# A nanobody against a HigB family toxin

A lysine sits in the middle of this binding site, on a strand of the target, and the loops of our nanobody gather around it. The target is a HigB family toxin from Truepera, part of a type II toxin-antitoxin system, and the sequence may represent just one domain.

Here is the target: MNVVAPRTLRAFWEKHPHAETPLRDWLKLMQGSSFTNFSKLREVFPSADYVAAQELSIFNIGGNKYRLVTFIRYTSQTVFIKRVMTHAEYTRWNAQRRP

And here is the starting nanobody: QVQLVESGGGSVQAGGSLRLSCAASGSDGRLFAMGWFRQAPGKEREGVAALEVFGGPPYYADSVKGRFTVSLDNAKNTVYLQMNSLKPEDTALYYCAARDVDTGGALDPENYDYWGQGTQVTVSA

Predicted complex (target, then binder):
């Protein structure tokens, strides 16, 4: 799939050096894959969550340490990286997320 | 190509109210955030208010907290700025801005990729 805005990954791991390897591994796997829908994506990323109200696909990175928030347009095979967070940041953000 | 169209600017007396609107079109990847910035003559552009499209608390400059309210209609990709208790110091050219990723501080103009043409707000004493 085509991954847009990978600069967000670099900005995050510059502050969180232990995130670099798992984020690079995620990026490589995503770029080398082609998914037609979220169900097929979950066969490769079984811990991924889908937020239907915002159409977000959320990945666990580095075990449970980090969250990667994306928007995926399957028709164009494109993944838009929106934000990378620590688990604590994600918990606060998700509690305040619009329903 | 993302286009931003502002409306609702004008002239009011101090203590008055205005509501700005900004509609976004042409986003292929769904926007991350939208916000309002302003620039008075001879001053640098400063952040006023911003919202993340997917949720979270609004961001406000200290100078507008309690007077201005930012809101977002996701169905229309439209951000609003309700400006109450306006002061002469609020006189500026108001810009709508948008970004498609989280690149840093929500009220820093350098973190926004798309800009409107601006709408003038003038507050007379």
């Amino acid at each position: 799939m085509n991954v847009v805005a990978p600069r967000t990954l670099r900005a995050f791991w510059e502050k969180h050096p232990h995130a670099e390897t798992p984020l690079r591994d995620w990026l490589k796997l995503m770029q080398g894959s082609s998914f037609t829908n979220f169900s097929k994506l979950r066969e490769v990323f079984p811990s991924a969550d889908y937020v239907a109200a915002q159409e977000l696909s959320i990945f666990n990175i580095g075990g449970n340490k980090y969250r990667l928030v994306t928007f995926i347009r399957y028709t164009s095979q494109t993944v838009f990286i929106k934000r990378v967070m620590t688990h604590a940041e994600y918990t606060r953000w998700n509690a305040q997320r619009r329903p | 190509q993302v286009q931003l169209v502002e409306s609702g600017g004008g002239s009011v007396q101090a203590g008055g109210s205005l509501r700005l609107s900004c509609a976004a079109s042409g986003s292929d990847g769904r926007l991350f955030a939208m916000g309002w910035f302003r620039q008075a003559p001879g001053k640098e552009r400063e952040g006023v208010a911003a919202l993340e499209v997917f949720g979270g608390p609004p961001y406000y400059a200290d100078s507008v907290k309690g007077r201005f309210t930012v809101s977002l209609d996701n169905a229309k990709n439209t951000v609003y700025l309700q400006m109450n208790s306006l002061k002469p110091e609020d006189t500026a050219l108001y810009y709508c801005a948008a970004r498609d990723v989280d690149t840093g501080g929500a009220l820093d103009p350098e973190n926004y990729d798309y800009w409107g043409q601006g709408t003038q707000v003038t507050v007379s004493a």

The structures are models, and every effect on binding is a prediction made by evaluating them, with nothing measured. Numbering runs sequentially along each chain, without an antibody numbering scheme.

Our lysine is the target's Lys82, flanked by Arg83, and all three binder loops, CDR1, CDR2 and CDR3, reach this pair. We mutate only the binder, comparing each mutant with the best so far, which we call the working design.

## Around the target's Lys82 and Arg83

We begin in CDR3, with asparagine in place of Asp102. The aspartate lies against the target's Arg83 in a salt bridge, and its backbone hydrogen-bonds to that of Lys82. Predicted affinity falls, and the model cannot place the mutant reliably. Asparagine has nearly the same shape, so the negative charge is probably what matters.

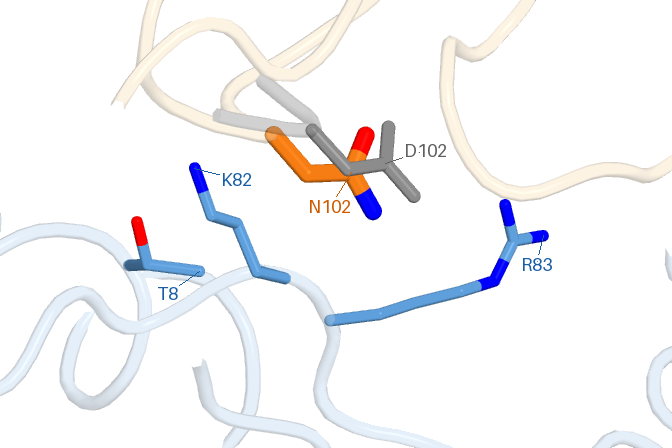
Asparagine in place of Asp102 near target Thr8, Lys82 and Arg83, with the old side chain gray, the new one orange and the target's residues blue. The close-ups each come from a single predicted structure, whose polar contacts are dashed; the text goes by what most predictions agree on, which may be fewer bonds.

Over in CDR1, we put aspartate in place of Phe32, whose ring rests against the target's Lys82 and Arg83. Predicted binding is weaker, and no dependable arrangement emerges. An acid looks natural beside basic residues, but their long side chains also offer carbon surface, which a ring presumably covers better.

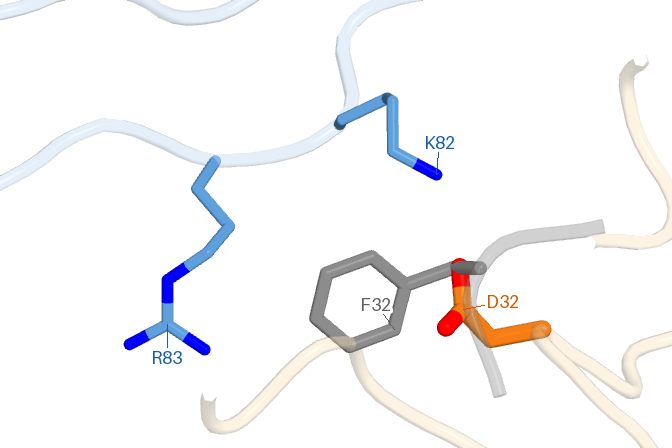
Aspartate in place of Phe32, with target Lys82 and Arg83.

Now take histidine in place of Phe32, keeping a ring at the spot that touches those same target residues. The calculation disfavors it, again leaving the complex uncertain. A smaller, more polar ring may make a poorer cover.

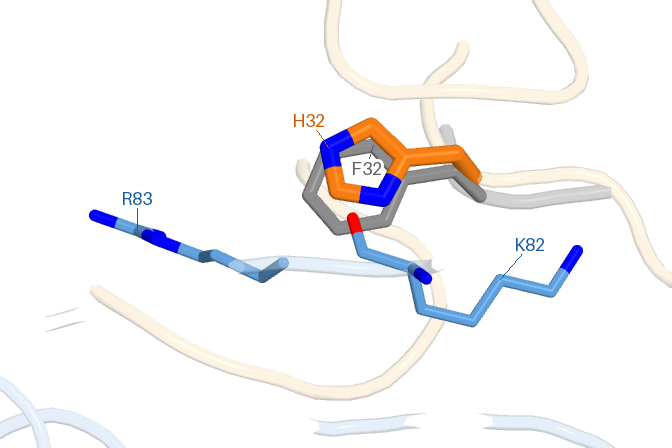
Histidine in place of Phe32, with target Lys82 and Arg83.

Nearby in CDR1, we try alanine in place of Gly29, whose backbone hydrogen-bonds to the target's Lys82. Predicted binding is improved, and this becomes the working design. Ala29 trades that bond for contact with the target's Phe80, while the binder's Val101 now meets target Thr8 and Lys82. The methyl group probably adds useful nonpolar contact, and may steady the loop.

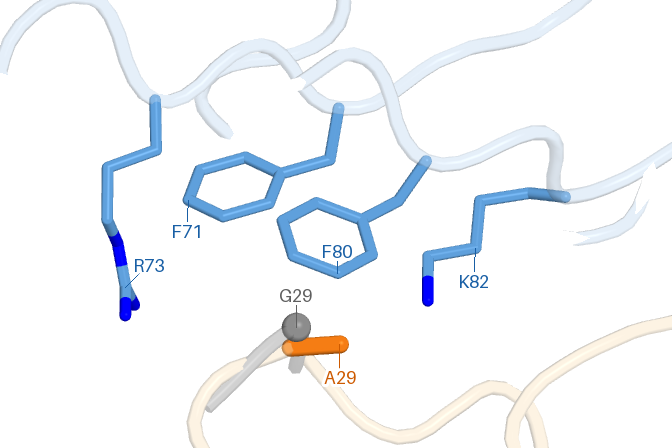
Alanine in place of Gly29, with target Phe71, Arg73, Phe80 and Lys82.

Next comes tryptophan in place of Phe32, which in this design leans on the target's Arg83. The predicted effect is negative. The larger ring touches target Lys82, Arg83 and Trp93, but the binder's Glu52 loses its salt bridge to Arg83, and Val101 leaves target Thr8. The extra bulk seems to disturb neighboring contacts.

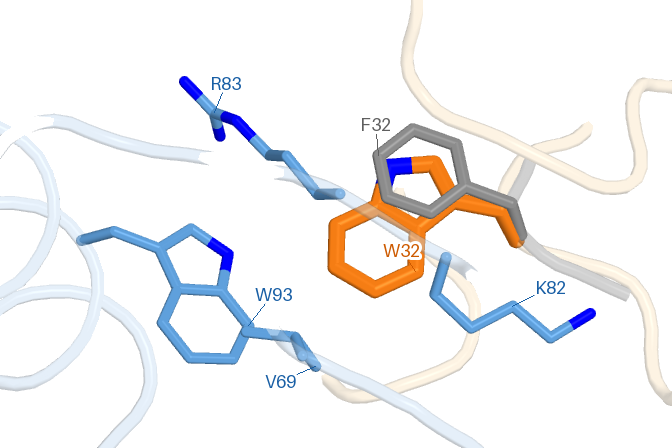
Tryptophan in place of Phe32, with target Val69, Lys82, Arg83 and Trp93.

Back in CDR3, consider tyrosine in place of Asp100, a residue that hydrogen-bonds through its backbone to the target's Lys82. Predicted binding is reduced, and the model offers no trustworthy placement. Tyrosine has the same backbone atoms, so the old contact alone does not explain this.

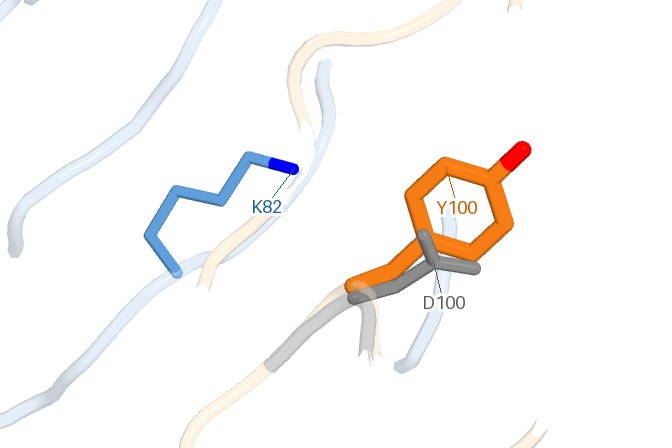
Tyrosine in place of Asp100, with target Lys82.

## The loops along the target's strands

In CDR1, we put valine in place of Arg30. The arginine hydrogen-bonds to the backbone of target Gln54, forms a salt bridge with Glu55 and lies against Phe71, while its own backbone bonds to Lys82. Predicted affinity falls sharply, with no well-defined complex. Lost polar contacts could contribute, or valine, which branches close to the backbone, may suit this loop's shape poorly.

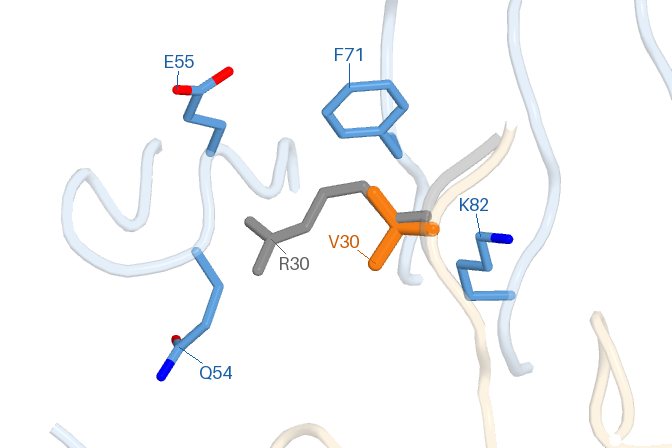
Valine in place of Arg30, with target Gln54, Glu55, Phe71 and Lys82.

Moving to CDR2, we have arginine in place of Gly55, which only grazes the target's Trp93 and Arg97. The mutant is disfavored by the calculation. Yet the arginine contacts target Trp93, hydrogen-bonds to Asn94 and makes a backbone hydrogen bond to Arg98, as the binder's Glu52 now does too. It also brings positive charge close to the target's Arg97, and repulsion may outweigh those gains.

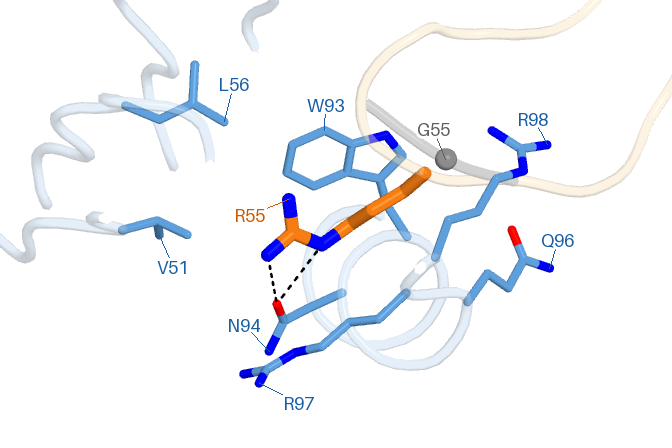
Arginine in place of Gly55, with target residues including Trp93, Asn94, Arg97 and Arg98.

What about threonine in place of Asp100, the CDR3 residue whose backbone bonds to target Lys82? Predicted binding is much weaker, and the binder's position is unresolved. With both a large and a small neutral replacement disfavored, we might infer that aspartate supplies helpful charge or shapes the loop.

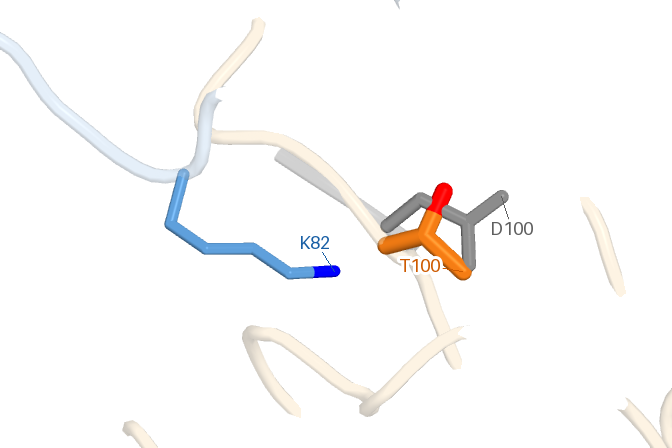
Threonine in place of Asp100, with target Lys82.

## CDR3 beside the target's N-terminal helix

One position along, we try phenylalanine in place of Val101, which touches the target's Thr8 and Lys82. Predicted affinity falls. The ring spreads over target Val4, Ala5, Phe80, Ile81 and Lys82. The binder's Thr103 also reaches target Arg7, and its Phe54 gains a backbone hydrogen bond with Arg98. More contact brings no benefit here, perhaps because a bulky nonpolar group suits these charged surroundings poorly.

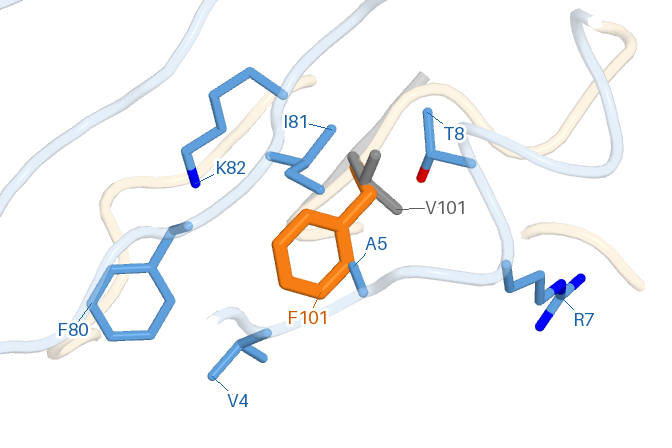
Phenylalanine in place of Val101, with target Val4, Ala5, Arg7, Thr8, Phe80, Ile81 and Lys82.

Now put aspartate in place of Val101, at that same spot against target Thr8 and Lys82. Predicted affinity rises substantially, and we carry the mutation forward alongside Ala29. Asp101 forms a salt bridge with the target's Arg7, hydrogen-bonds to Thr8 and nestles against Ala5, Thr8 and Lys82. The binder's Asp113 also pairs with Arg7. The extra Thr103 and Phe54 contacts appear as well, but phenylalanine gave us those too, so the likelier explanation is the polar network around Arg7.

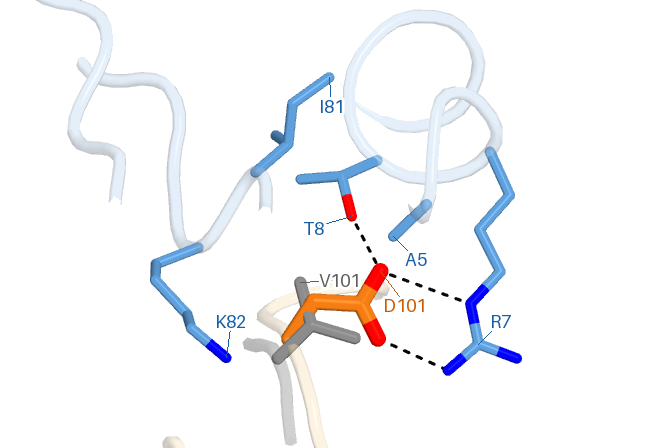
Aspartate in place of Val101, with target Ala5, Arg7, Thr8, Ile81 and Lys82.

## CDR1 and CDR3 on either side of the lysine

On this background we test tryptophan in place of Phe32, which now contacts both target Lys82 and Arg83. Predicted binding is reduced. Tryptophan again reaches the target's Trp93, and again the binder's Glu52 loses its salt bridge to Arg83, while Asp101 slips away from target Ala5. The repeated loss suggests that the larger ring crowds this spot.

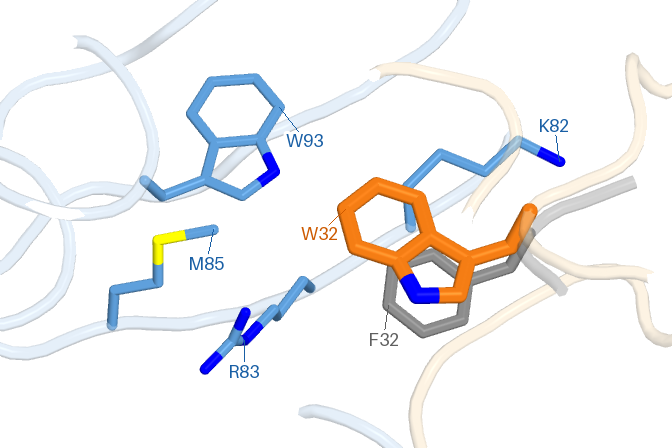
Tryptophan in place of Phe32, with target Lys82, Arg83, Met85 and Trp93.

Then we have proline in place of Arg30, which here touches target Phe71 and hydrogen-bonds to Lys82 and the backbone of Gln54. The predicted effect is positive, and Pro30 joins the working design. It gives up the Gln54 bond but keeps the other contacts, and the binder's Ala29 now reaches Phe71 too. So arginine's side chain is dispensable. Proline may hold the loop in a suitable shape, as valine perhaps could not.

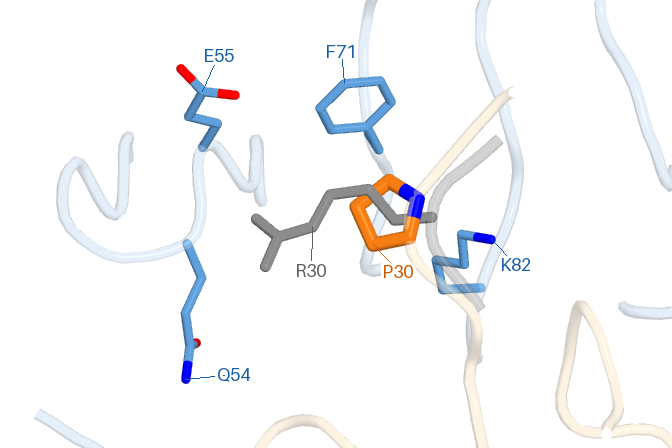
Proline in place of Arg30, with target Gln54, Glu55, Phe71 and Lys82.

In CDR3, take leucine in place of Asp101, which pairs with target Arg7, hydrogen-bonds to Thr8 and touches Ala5 and Lys82. Predicted binding is far weaker, and the model finds no convincing fit. Leucine branches much as aspartate does but can make neither polar interaction, which probably explains the drop.

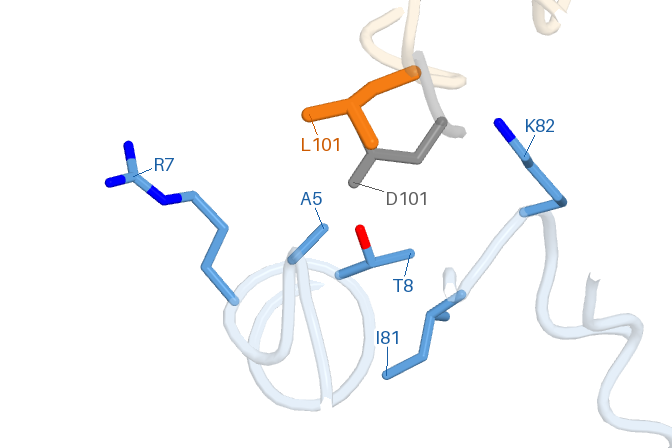
Leucine in place of Asp101, with target Ala5, Arg7, Thr8, Ile81 and Lys82.

In CDR1, we try phenylalanine in place of Leu31, which has no consistent contact with the target. Predicted binding is essentially unchanged, so we keep leucine. The ring merely brushes target Lys82, apparently too lightly to matter.

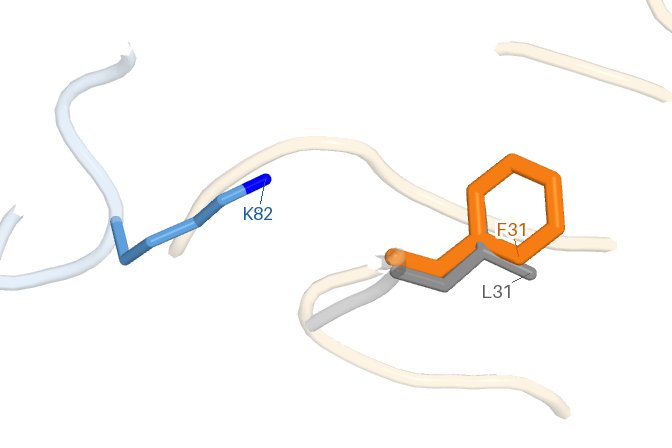
Phenylalanine in place of Leu31, with target Lys82.

Consider asparagine in place of Asp101, the partner of target Arg7 and Thr8. Predicted affinity falls. Asparagine retains the Thr8 hydrogen bond and still touches Thr8 and Lys82, but the Arg7 salt bridge and Ala5 contact disappear. Since the shape is so similar, this is our clearest hint that the charge itself contributes.

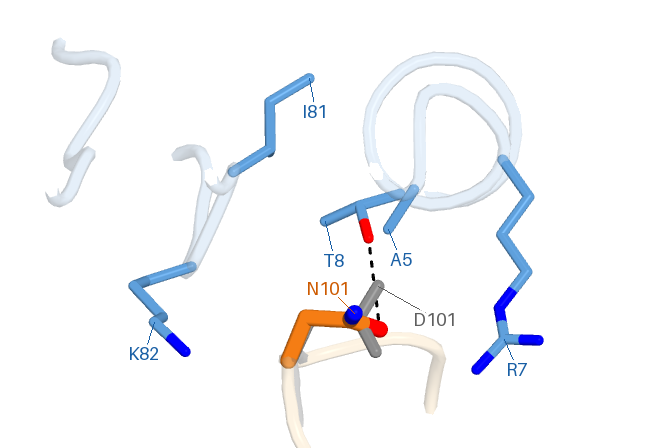
Asparagine in place of Asp101, with target Ala5, Arg7, Thr8, Ile81 and Lys82.

We turn to isoleucine in place of Ala29, whose methyl group sits against the target's Phe71 and Phe80. The calculation strongly disfavors it. Isoleucine keeps only Phe80, while the binder's Phe32 loses target Lys82 and Asp101 loses target Ala5. There seems to be room for a methyl group, whereas a larger, branched side chain unsettles the interface.

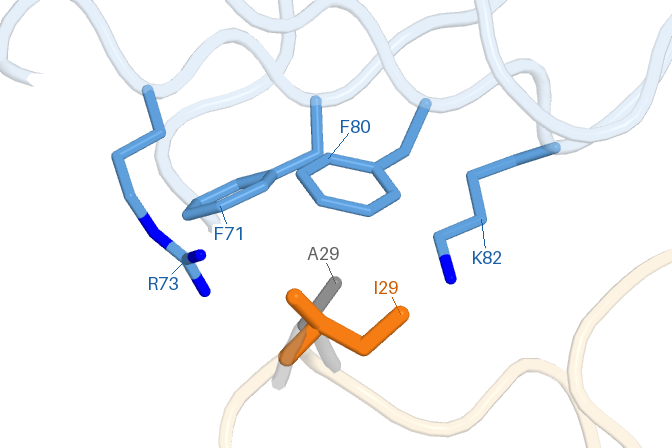
Isoleucine in place of Ala29, with target Phe71, Arg73, Phe80 and Lys82.

## The interface as a whole

The best design has alanine in place of Gly29, proline in place of Arg30 and aspartate in place of Val101. Its predicted binding is much stronger than the starting nanobody's, and its interface is modelled with confidence.

Here is its sequence: QVQLVESGGGSVQAGGSLRLSCAASGSDAPLFAMGWFRQAPGKEREGVAALEVFGGPPYYADSVKGRFTVSLDNAKNTVYLQMNSLKPEDTALYYCAARDDDTGGALDPENYDYWGQGTQVTVSA

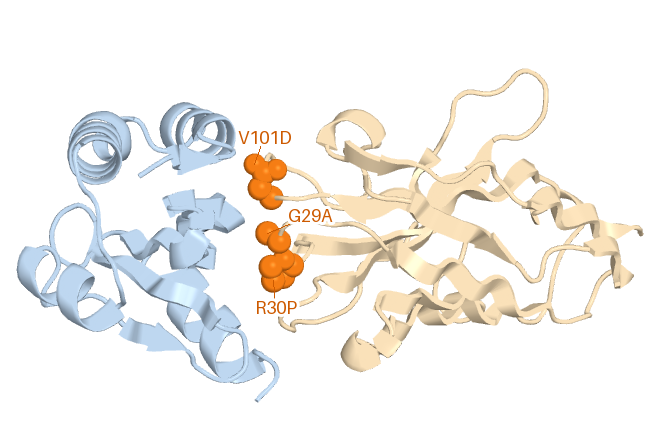
The final complex, with the target pale blue, the binder pale orange and the side chains that differ from the start as orange spheres.

So what does this target want? The predictions favor acidic side chains facing its basic residues: the binder's Asp101 and Asp113 at Arg7, and Asp102 and Glu52 at Arg83. Around target Lys82, they favor backbone hydrogen bonds from binder positions 30, 100 and 102, with aspartate kept at 100 and phenylalanine at 32. Against target Phe71 and Phe80, they favor the compact, nonpolar pair of Ala29 and Pro30. The binder's Asp28, Phe54 and Gly56 complete the modelled interface, though, like Glu52 and Asp113, they go untested by mutation.

The predictions argue against neutralizing the aspartates at binder positions 100 to 102, using isoleucine at 29 or valine at 30, making residue 32 larger or more polar, and placing positive charge beside target Arg97. They favor matching charge and size at each spot over simply adding contacts.